A patch made mostly of loops poses an awkward chemical problem for a binder. The site considered here, on an mRNA interferase from the candidate phyla of bacteria, includes a glycine-rich loop that offers more backbone than side chain, the positive charges of Lys67 and Arg87, and a short strand carrying hydrophobic Leu90. A partner has to accommodate all of these within a small area.

The target sequence: MTSSQPRRGEVWLVHIPGERKQRPCVILSADWLNRFARDVMAVPITTVARGAFPTRVELPAGEGGLKEQSWVKCDQVTTIEEGHLGRAPLGQLSLEKLAEIESAVRKALDL

The starting binder, a nanobody numbered sequentially along its chain rather than by an antibody scheme: EVQLVESGGGLVQAGGSLRLSCVASGIISSNDRLAWYRQPPGNERDWVATIVKGLTNYADSVKGRFTVSRDNAKNTLYLQMNSLEPEDTATYYCWDVDREIWGQGTLVTVSS

Predicted complex (target, then binder):
Amino acid sequence: MTSSQPRRGEVWLVHIPGERKQRPCVILSADWLNRFARDVMAVPITTVARGAFPTRVELPAGEGGLKEQSWVKCDQVTTIEEGHLGRAPLGQLSLEKLAEIESAVRKALDL
Amino acid sequence: EVQLVESGGGLVQAGGSLRLSCVASGIISSNDRLAWYRQPPGNERDWVATIVKGLTNYADSVKGRFTVSRDNAKNTLYLQMNSLEPEDTATYYCWDVDREIWGQGTLVTVSS
């Protein structure tokens, strides 16, 4: 079975070149763009808690298939080659959490 | 070496229910991320549900109708499907996310 097409709002594991460990990310690029590009735009997720930070969005454990409470680092939108994504998503964020991430990214970019 | 075998598929009328099973040949733990996917005829594979540490996550299209669960003593993953609709017609696969192992699939056909 071939890898599925990444969709906006899905959580995927990423094999970042030069890093020992995979880490999860949220796909933010539009579905139409993901069908045509070999790269996606995504935001990394961490389990490292930091204090109040306006560009981090909290995700409860289980959200998006995540094992632990986590935070989306919305100031770190990055381009990821599809070949560095795992073979299938872990899960999908709720529309509410996706909207929070959208707002945090807008804030980070002063849009 | 874990292998996954799905069963329980078949023909069911719309509004009906069906329970799928996925038996693992090796030991699975609560920390293993297990998922159900489905591939409708002529379409791409779609994510359905994920379970890890007793926590569940569902695609919007099945939320409220499908329930994923596991019995670690039996190394078995389940998908309870209620209020089935014709668009639920697909081959259903179980997937061990962390080991990247697919089952061979079980066909579910929902007739109107």

All structures and outcomes below are computed predictions, and none has been checked in the laboratory. Each design was made from the template, meaning the best design up to that point, and was compared with it.

The first design made two CDR2 edits, Val52Gln and Asn57Thr. Val52 had rested against the target's Lys67, while Asn57 lay against the target's Gly64 and hydrogen-bonded to the backbone of its Gln92. The design ranked far lower, and the model could not place it on the target with confidence. Threonine may be too short to reach that backbone, or glutamine may be a poor substitute for a compact nonpolar contact. The starting sequence remained the template.

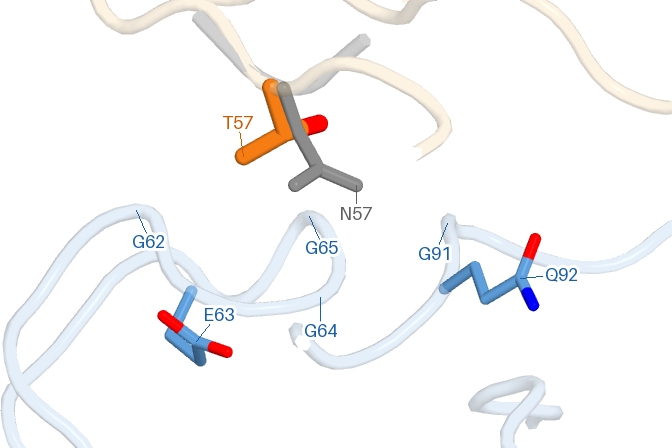
Asn57Thr near the target's Gly64 and Gln92, with the old side chain in gray, the new one in orange and target residues in blue. Throughout, dashed lines are the polar contacts of just the one model drawn; only those that persist from model to model count as bonds in the text.

In CDR3, Asp98Tyr and Glu100Tyr exchanged acids for aromatic rings. Asp98 had formed a salt bridge with the target's Lys67, and Glu100 had leaned on its Arg87. This pair also fell far below the template, with no reliable binding geometry. Tyrosine can lie against a basic side chain but cannot balance its charge, which probably mattered here.

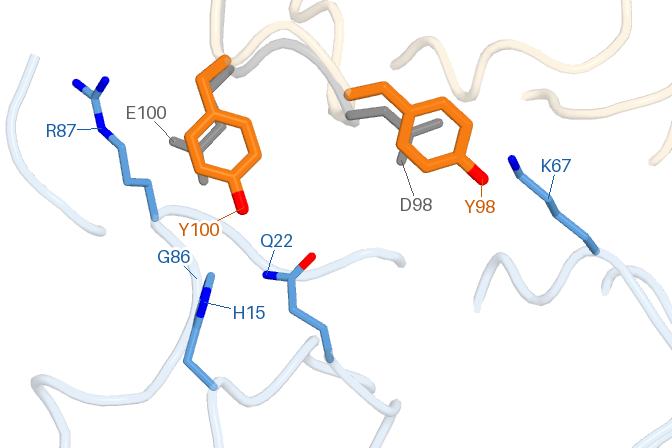
Asp98Tyr and Glu100Tyr laid onto the earlier design's pose, with the target's Lys67 and Arg87.

Asn31Phe and Arg33Thr altered CDR1. Asn31 had made a backbone hydrogen bond to the target's Lys67. Arg33 had hydrogen-bonded to the target's Gly65 backbone and packed against its Lys67 and Leu90, despite sharing the lysine's charge. The result ranked lower, and its position on the target was uncertain. Threonine seems too small to span arginine's contacts, although the bulky phenylalanine may share the blame.

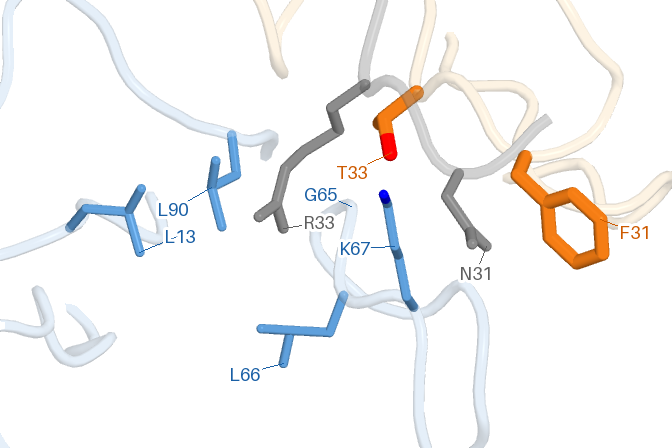
Asn31Phe and Arg33Thr, with the target's Gly65, Lys67 and Leu90.

Arg33Asp reversed the charge beside the target's Lys67, and Glu100Asp shortened the acid touching its Arg87. The ranking dropped steeply, and no dependable complex emerged. An acid next to a lysine looks attractive on paper, but aspartate lacks arginine's reach and cannot donate a hydrogen bond to a backbone carbonyl. That could explain the drop, though neither edit was tested alone.

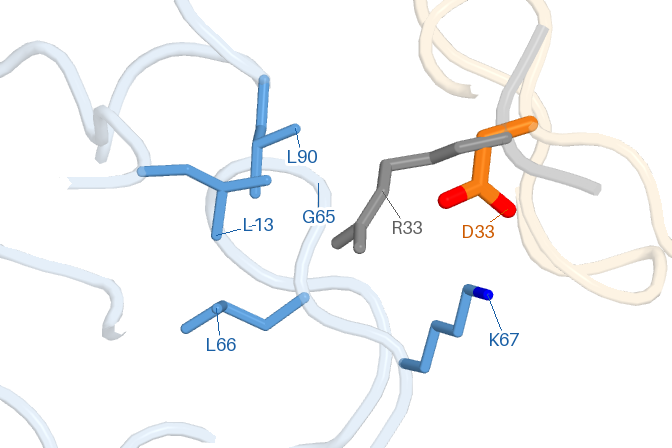
Arg33Asp beside the target's Gly65, Lys67 and Leu90.

Next came Leu55Tyr in CDR2 and Asp98Glu in CDR3. Leu55 had covered the target's Ala61 and Gly62, and Asp98 had paired with its Lys67. This design ranked higher and became the template. Tyr55 covered the same residues and Glu98 kept the salt bridge, while the binder's Val97 gained contact with the target's Leu90 and Glu100 largely slipped off Arg87. A flat ring may suit the exposed backbone of a glycine, and a longer acid may reach the lysine more comfortably, but the credit belongs to the pair.

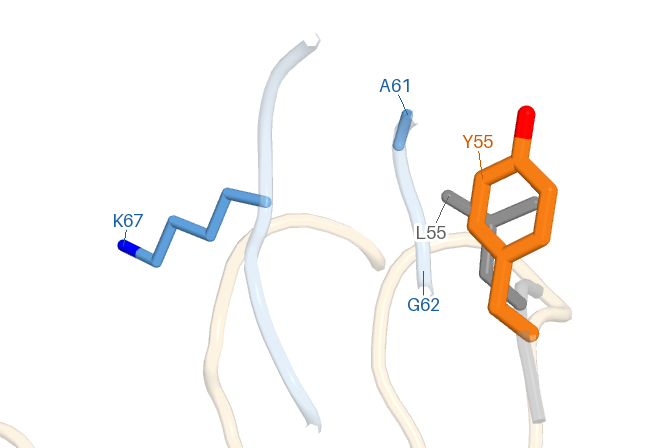
Leu55Tyr at the target's Ala61 and Gly62, with Lys67 also drawn.

Asn57Leu was a single edit to the residue that joined the target's Gly64 to the backbone of its Gln92. It ranked much lower, and the model found no convincing placement. Leucine is close to asparagine in size and shape but cannot hydrogen-bond through its side chain, suggesting that the polar amide mattered.

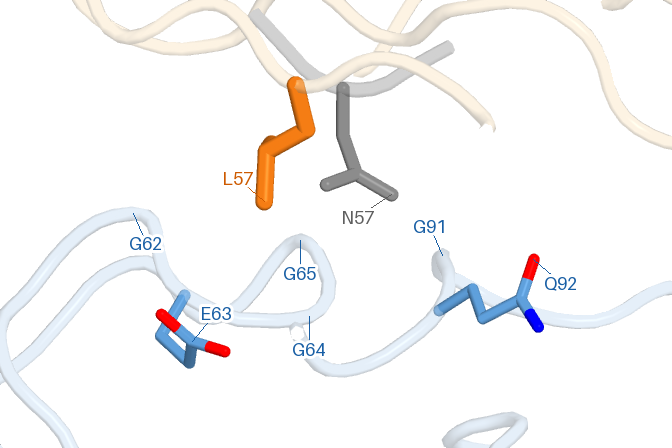
Asn57Leu among the target's Gly64, Gly65 and Gln92.

Asn57Asp kept the shape of that same side chain between the target's Gly64 and Gln92, but turned its amide into an acid. Again the design landed far below the template without a trustworthy pose. Aspartate accepts hydrogen bonds but does not normally donate them, so polarity alone appeared to be insufficient.

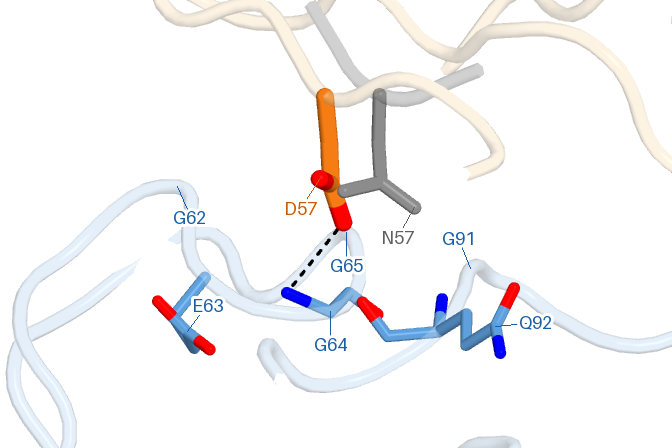
Asn57Asp with the target's Glu63, Gly64 and Gln92.

Lys53Val changed a CDR2 residue that, in the current template, hydrogen-bonded to the backbone of the target's Lys67. A large fall in rank followed. Val53 made no lasting contact with the target, and the binder's Val97 lost its hold on Leu90. The lysine's long, amine-tipped chain may have been a tether that helped seat the other loops as well.

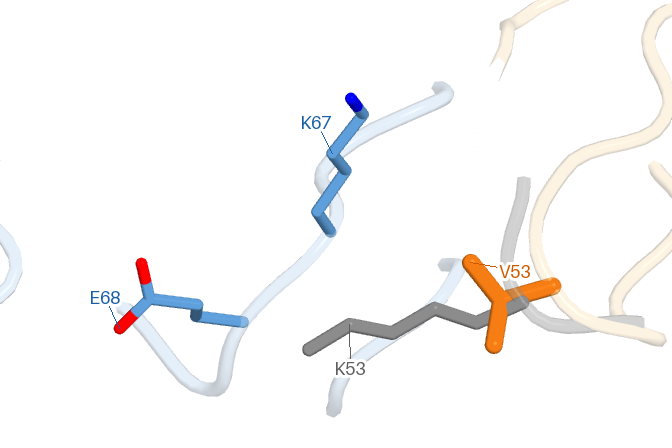
Lys53Val near the target's Lys67 and Glu68.

Arg33Ile replaced the side chain spanning the target's Gly65, Lys67 and Leu90, while Glu98Asp restored the original acid opposite Lys67. The combination ranked far lower and could not be docked confidently. Asp98 had formed a salt bridge in the starting design, so suspicion falls more on isoleucine, which offers a greasy surface but no hydrogen bond for Gly65.

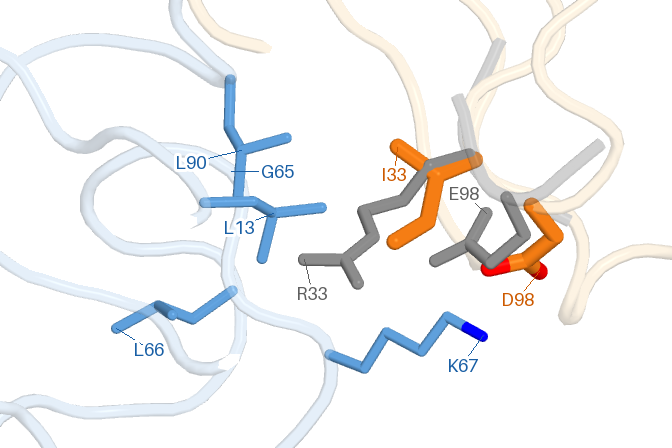
Arg33Ile and Glu98Asp laid onto the earlier design's pose, with the target's Gly65, Lys67 and Leu90.

Arg33Phe put a ring at that same junction, and Tyr55Asp took one away from the target's Ala61 and Gly62. This design also finished far behind, its pose unresolved. It gave up both arginine's hydrogen-bond donor and tyrosine's broad packing surface, and either loss could have been responsible.

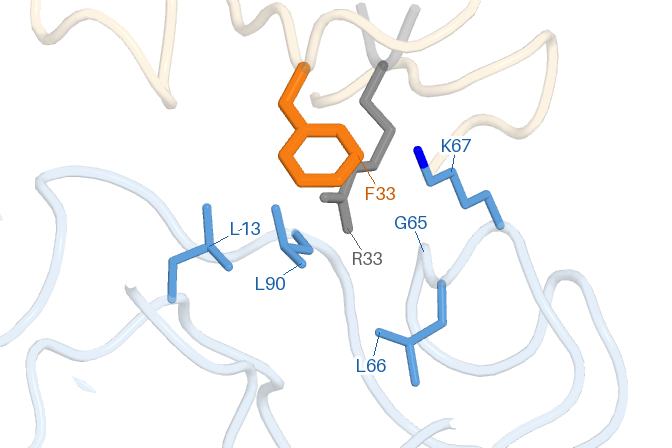
Arg33Phe beside the target's Gly65, Lys67 and Leu90.

Val97Asn and Glu100Asp both lay in CDR3. Val97 had packed against the target's Leu90, whereas Glu100 only grazed its Gln22 and Arg87. The design ranked higher and took over as template. Asp100 now lay against Arg87 and formed a salt bridge with it. Asn97 merely brushed the target's Leu13 and Leu90, but the binder's Trp95 picked up contact with Leu90. The shorter acid plausibly placed its charge better, though Asn97 may have helped by reshaping the loop. Asp100's appearance here also hints that Arg33Asp was the costly half of the earlier pair.

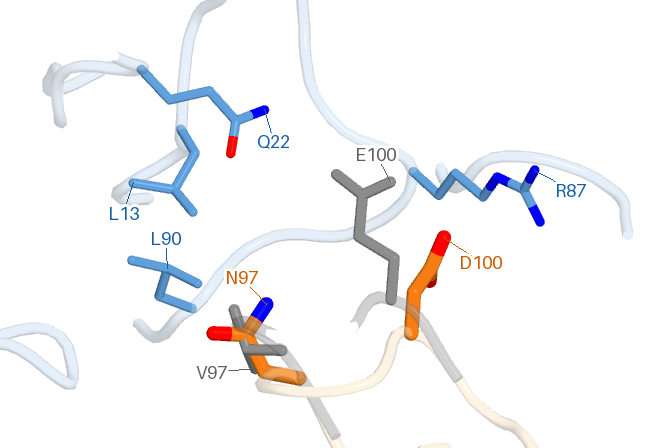
Val97Asn and Glu100Asp, with the target's Leu13, Gln22, Arg87 and Leu90.

Asn31Met changed the residue with a backbone hydrogen bond to the target's Lys67, and Tyr55Leu returned leucine to the spot over its Ala61 and Gly62. The pair ranked much lower, leaving the binder's placement in doubt. Leu55 had been compatible with the starting pose, so methionine may have disturbed CDR1, but the loss of the ring could also have contributed.

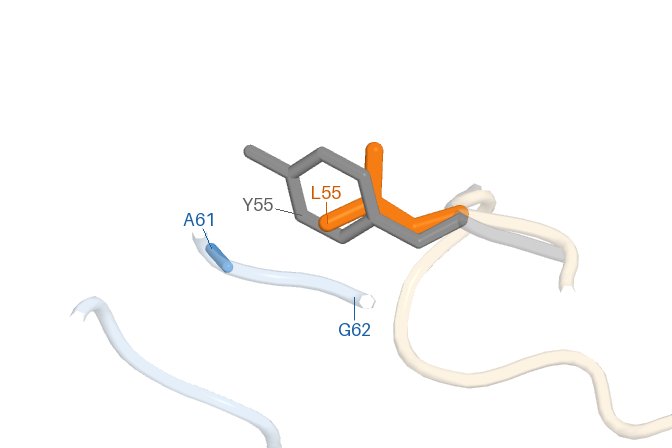
Tyr55Leu at the target's Ala61 and Gly62.

Asn31Glu placed an acid at that backbone contact with the target's Lys67, and Asn97Met enlarged the residue skimming its Leu13 and Leu90. The ranking fell sharply. Yet Glu31 kept the backbone hydrogen bond, and Met97 packed against Leu90. Elsewhere, the binder's Trp95 lost Leu90, and its Arg45 lost a backbone hydrogen bond to the target's Ser4. Methionine may have displaced its neighbour, but these shifts do not clearly explain so large a drop.

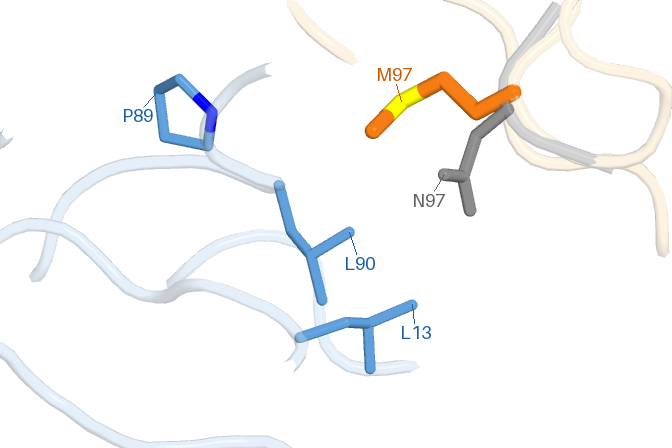
Asn97Met with the target's Leu13, Pro89 and Leu90.

Trp95Val, on its own, removed a large CDR3 ring that had packed against the target's Ala88 and Leu90. The design ranked higher and became the new template. Val95 had no persistent contact with the target, but other binder residues gained: Asn97 settled onto Leu90, Asp100 added a backbone hydrogen bond to Arg87, and framework Arg45 bonded to the backbone of Thr2. The tryptophan may have been a wedge, touching the target while holding its neighbours away.

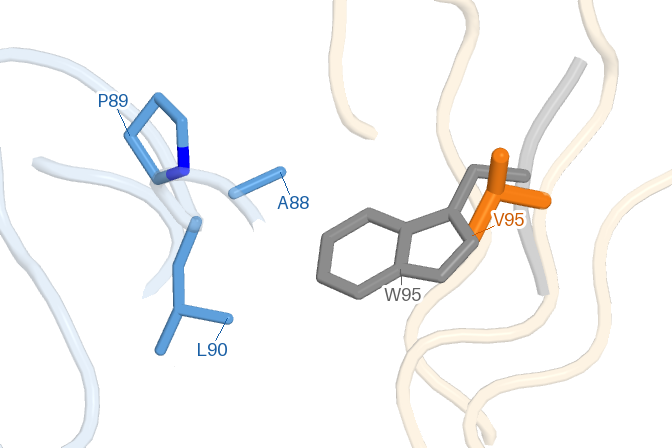
Trp95Val opposite the target's Ala88, Pro89 and Leu90.

Thr50Leu changed a CDR2 residue that hydrogen-bonded to the backbone of the target's Leu90. It ranked far below the template, and no credible pose was found. Although the partner was a leucine, the contact was polar. The edit removed a hydroxyl and added bulk, probably in a place with little room.

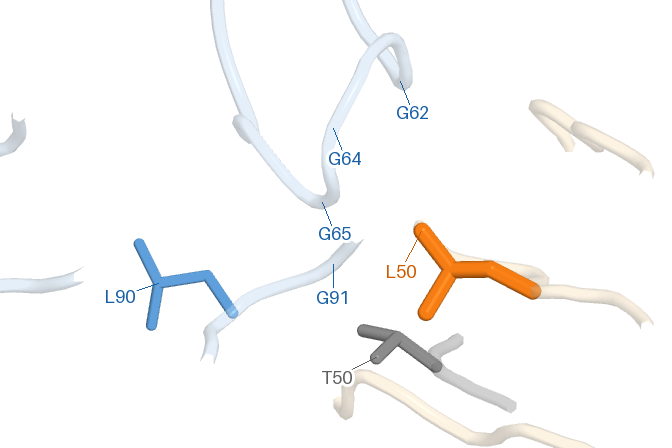
Thr50Leu near the target's Gly64, Gly65, Leu90 and Gly91.

Asn57Asp was then tried on the updated template, where Asn57 still touched the target's Gly64 and bonded to its Gln92 backbone. Once more it ranked far lower. This time the contacts could be read: Asp57 hydrogen-bonded to the backbone of Gly64 instead of Gln92 and sat close to the target's negatively charged Glu63, while the binder's Lys53 packed against Lys67. Charge repulsion may have added to the cost, but losing the amide's bond to Gln92 is the explanation that also fits threonine and leucine.

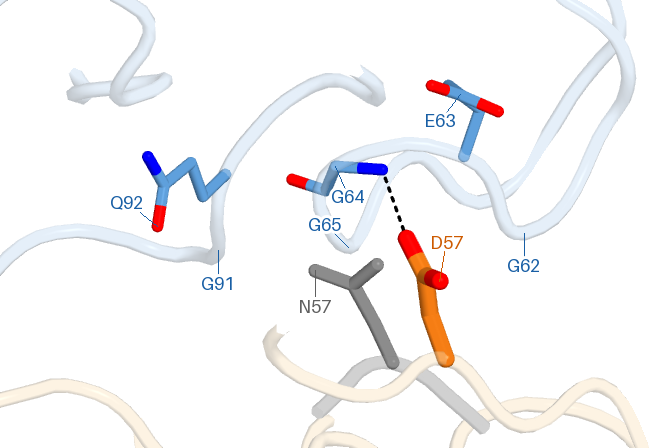
Asn57Asp among the target's Glu63, Gly64, Gly65 and Gln92.

The best design overall was the template established by Trp95Val, which also carried Leu55Tyr, Val97Asn, Asp98Glu and Glu100Asp. It ranked far higher than the start, and its interface was predicted with confidence.

Its sequence: EVQLVESGGGLVQAGGSLRLSCVASGIISSNDRLAWYRQPPGNERDWVATIVKGYTNYADSVKGRFTVSRDNAKNTLYLQMNSLEPEDTATYYCVDNERDIWGQGTLVTVSS

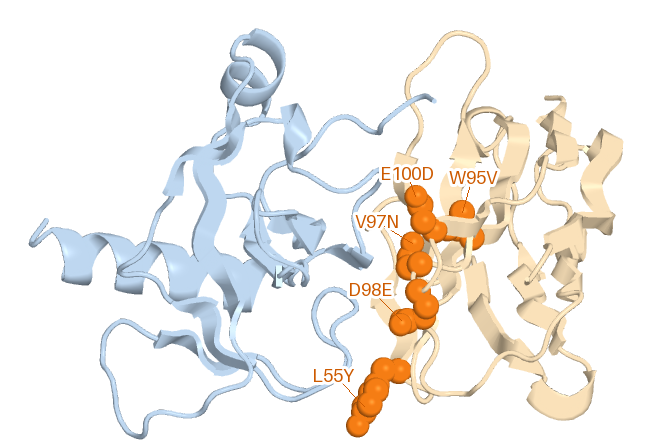
The whole final complex, with the target in pale blue, the binder in pale orange and the side chains that differ from the start as orange spheres.

For this target, the predictions favor a binder that satisfies exposed backbone with well-placed polar groups. That means a small hydroxyl at binder position 50 for the target's Leu90, a neutral amide at 57 for its Gln92 and a lysine at 53, which reached its Lys67 backbone in an earlier template. They also favor keeping Arg33, which reached the target's Gly65 despite the nearby positive charge, along with Asn31 and Val52 beside Lys67, although these positions were only ever edited in pairs.

The preferred charge pairs were binder Glu98 with target Lys67 and binder Asp100 with target Arg87. Aromatic residues supplied much of the modelled packing: Tyr55 over the target's Ala61 and Gly62, and framework Tyr37, Trp47 and Trp102 along its stretch from Arg87 to Gln92. Framework Asp46 added a salt bridge to the target's Arg7. Position 95 did better with valine than tryptophan, leaving Asn97 against the target's Leu90. The predictions argue against trading backbone-bonding side chains for greasy ones, putting an acid at 57, or replacing both CDR3 acids with rings.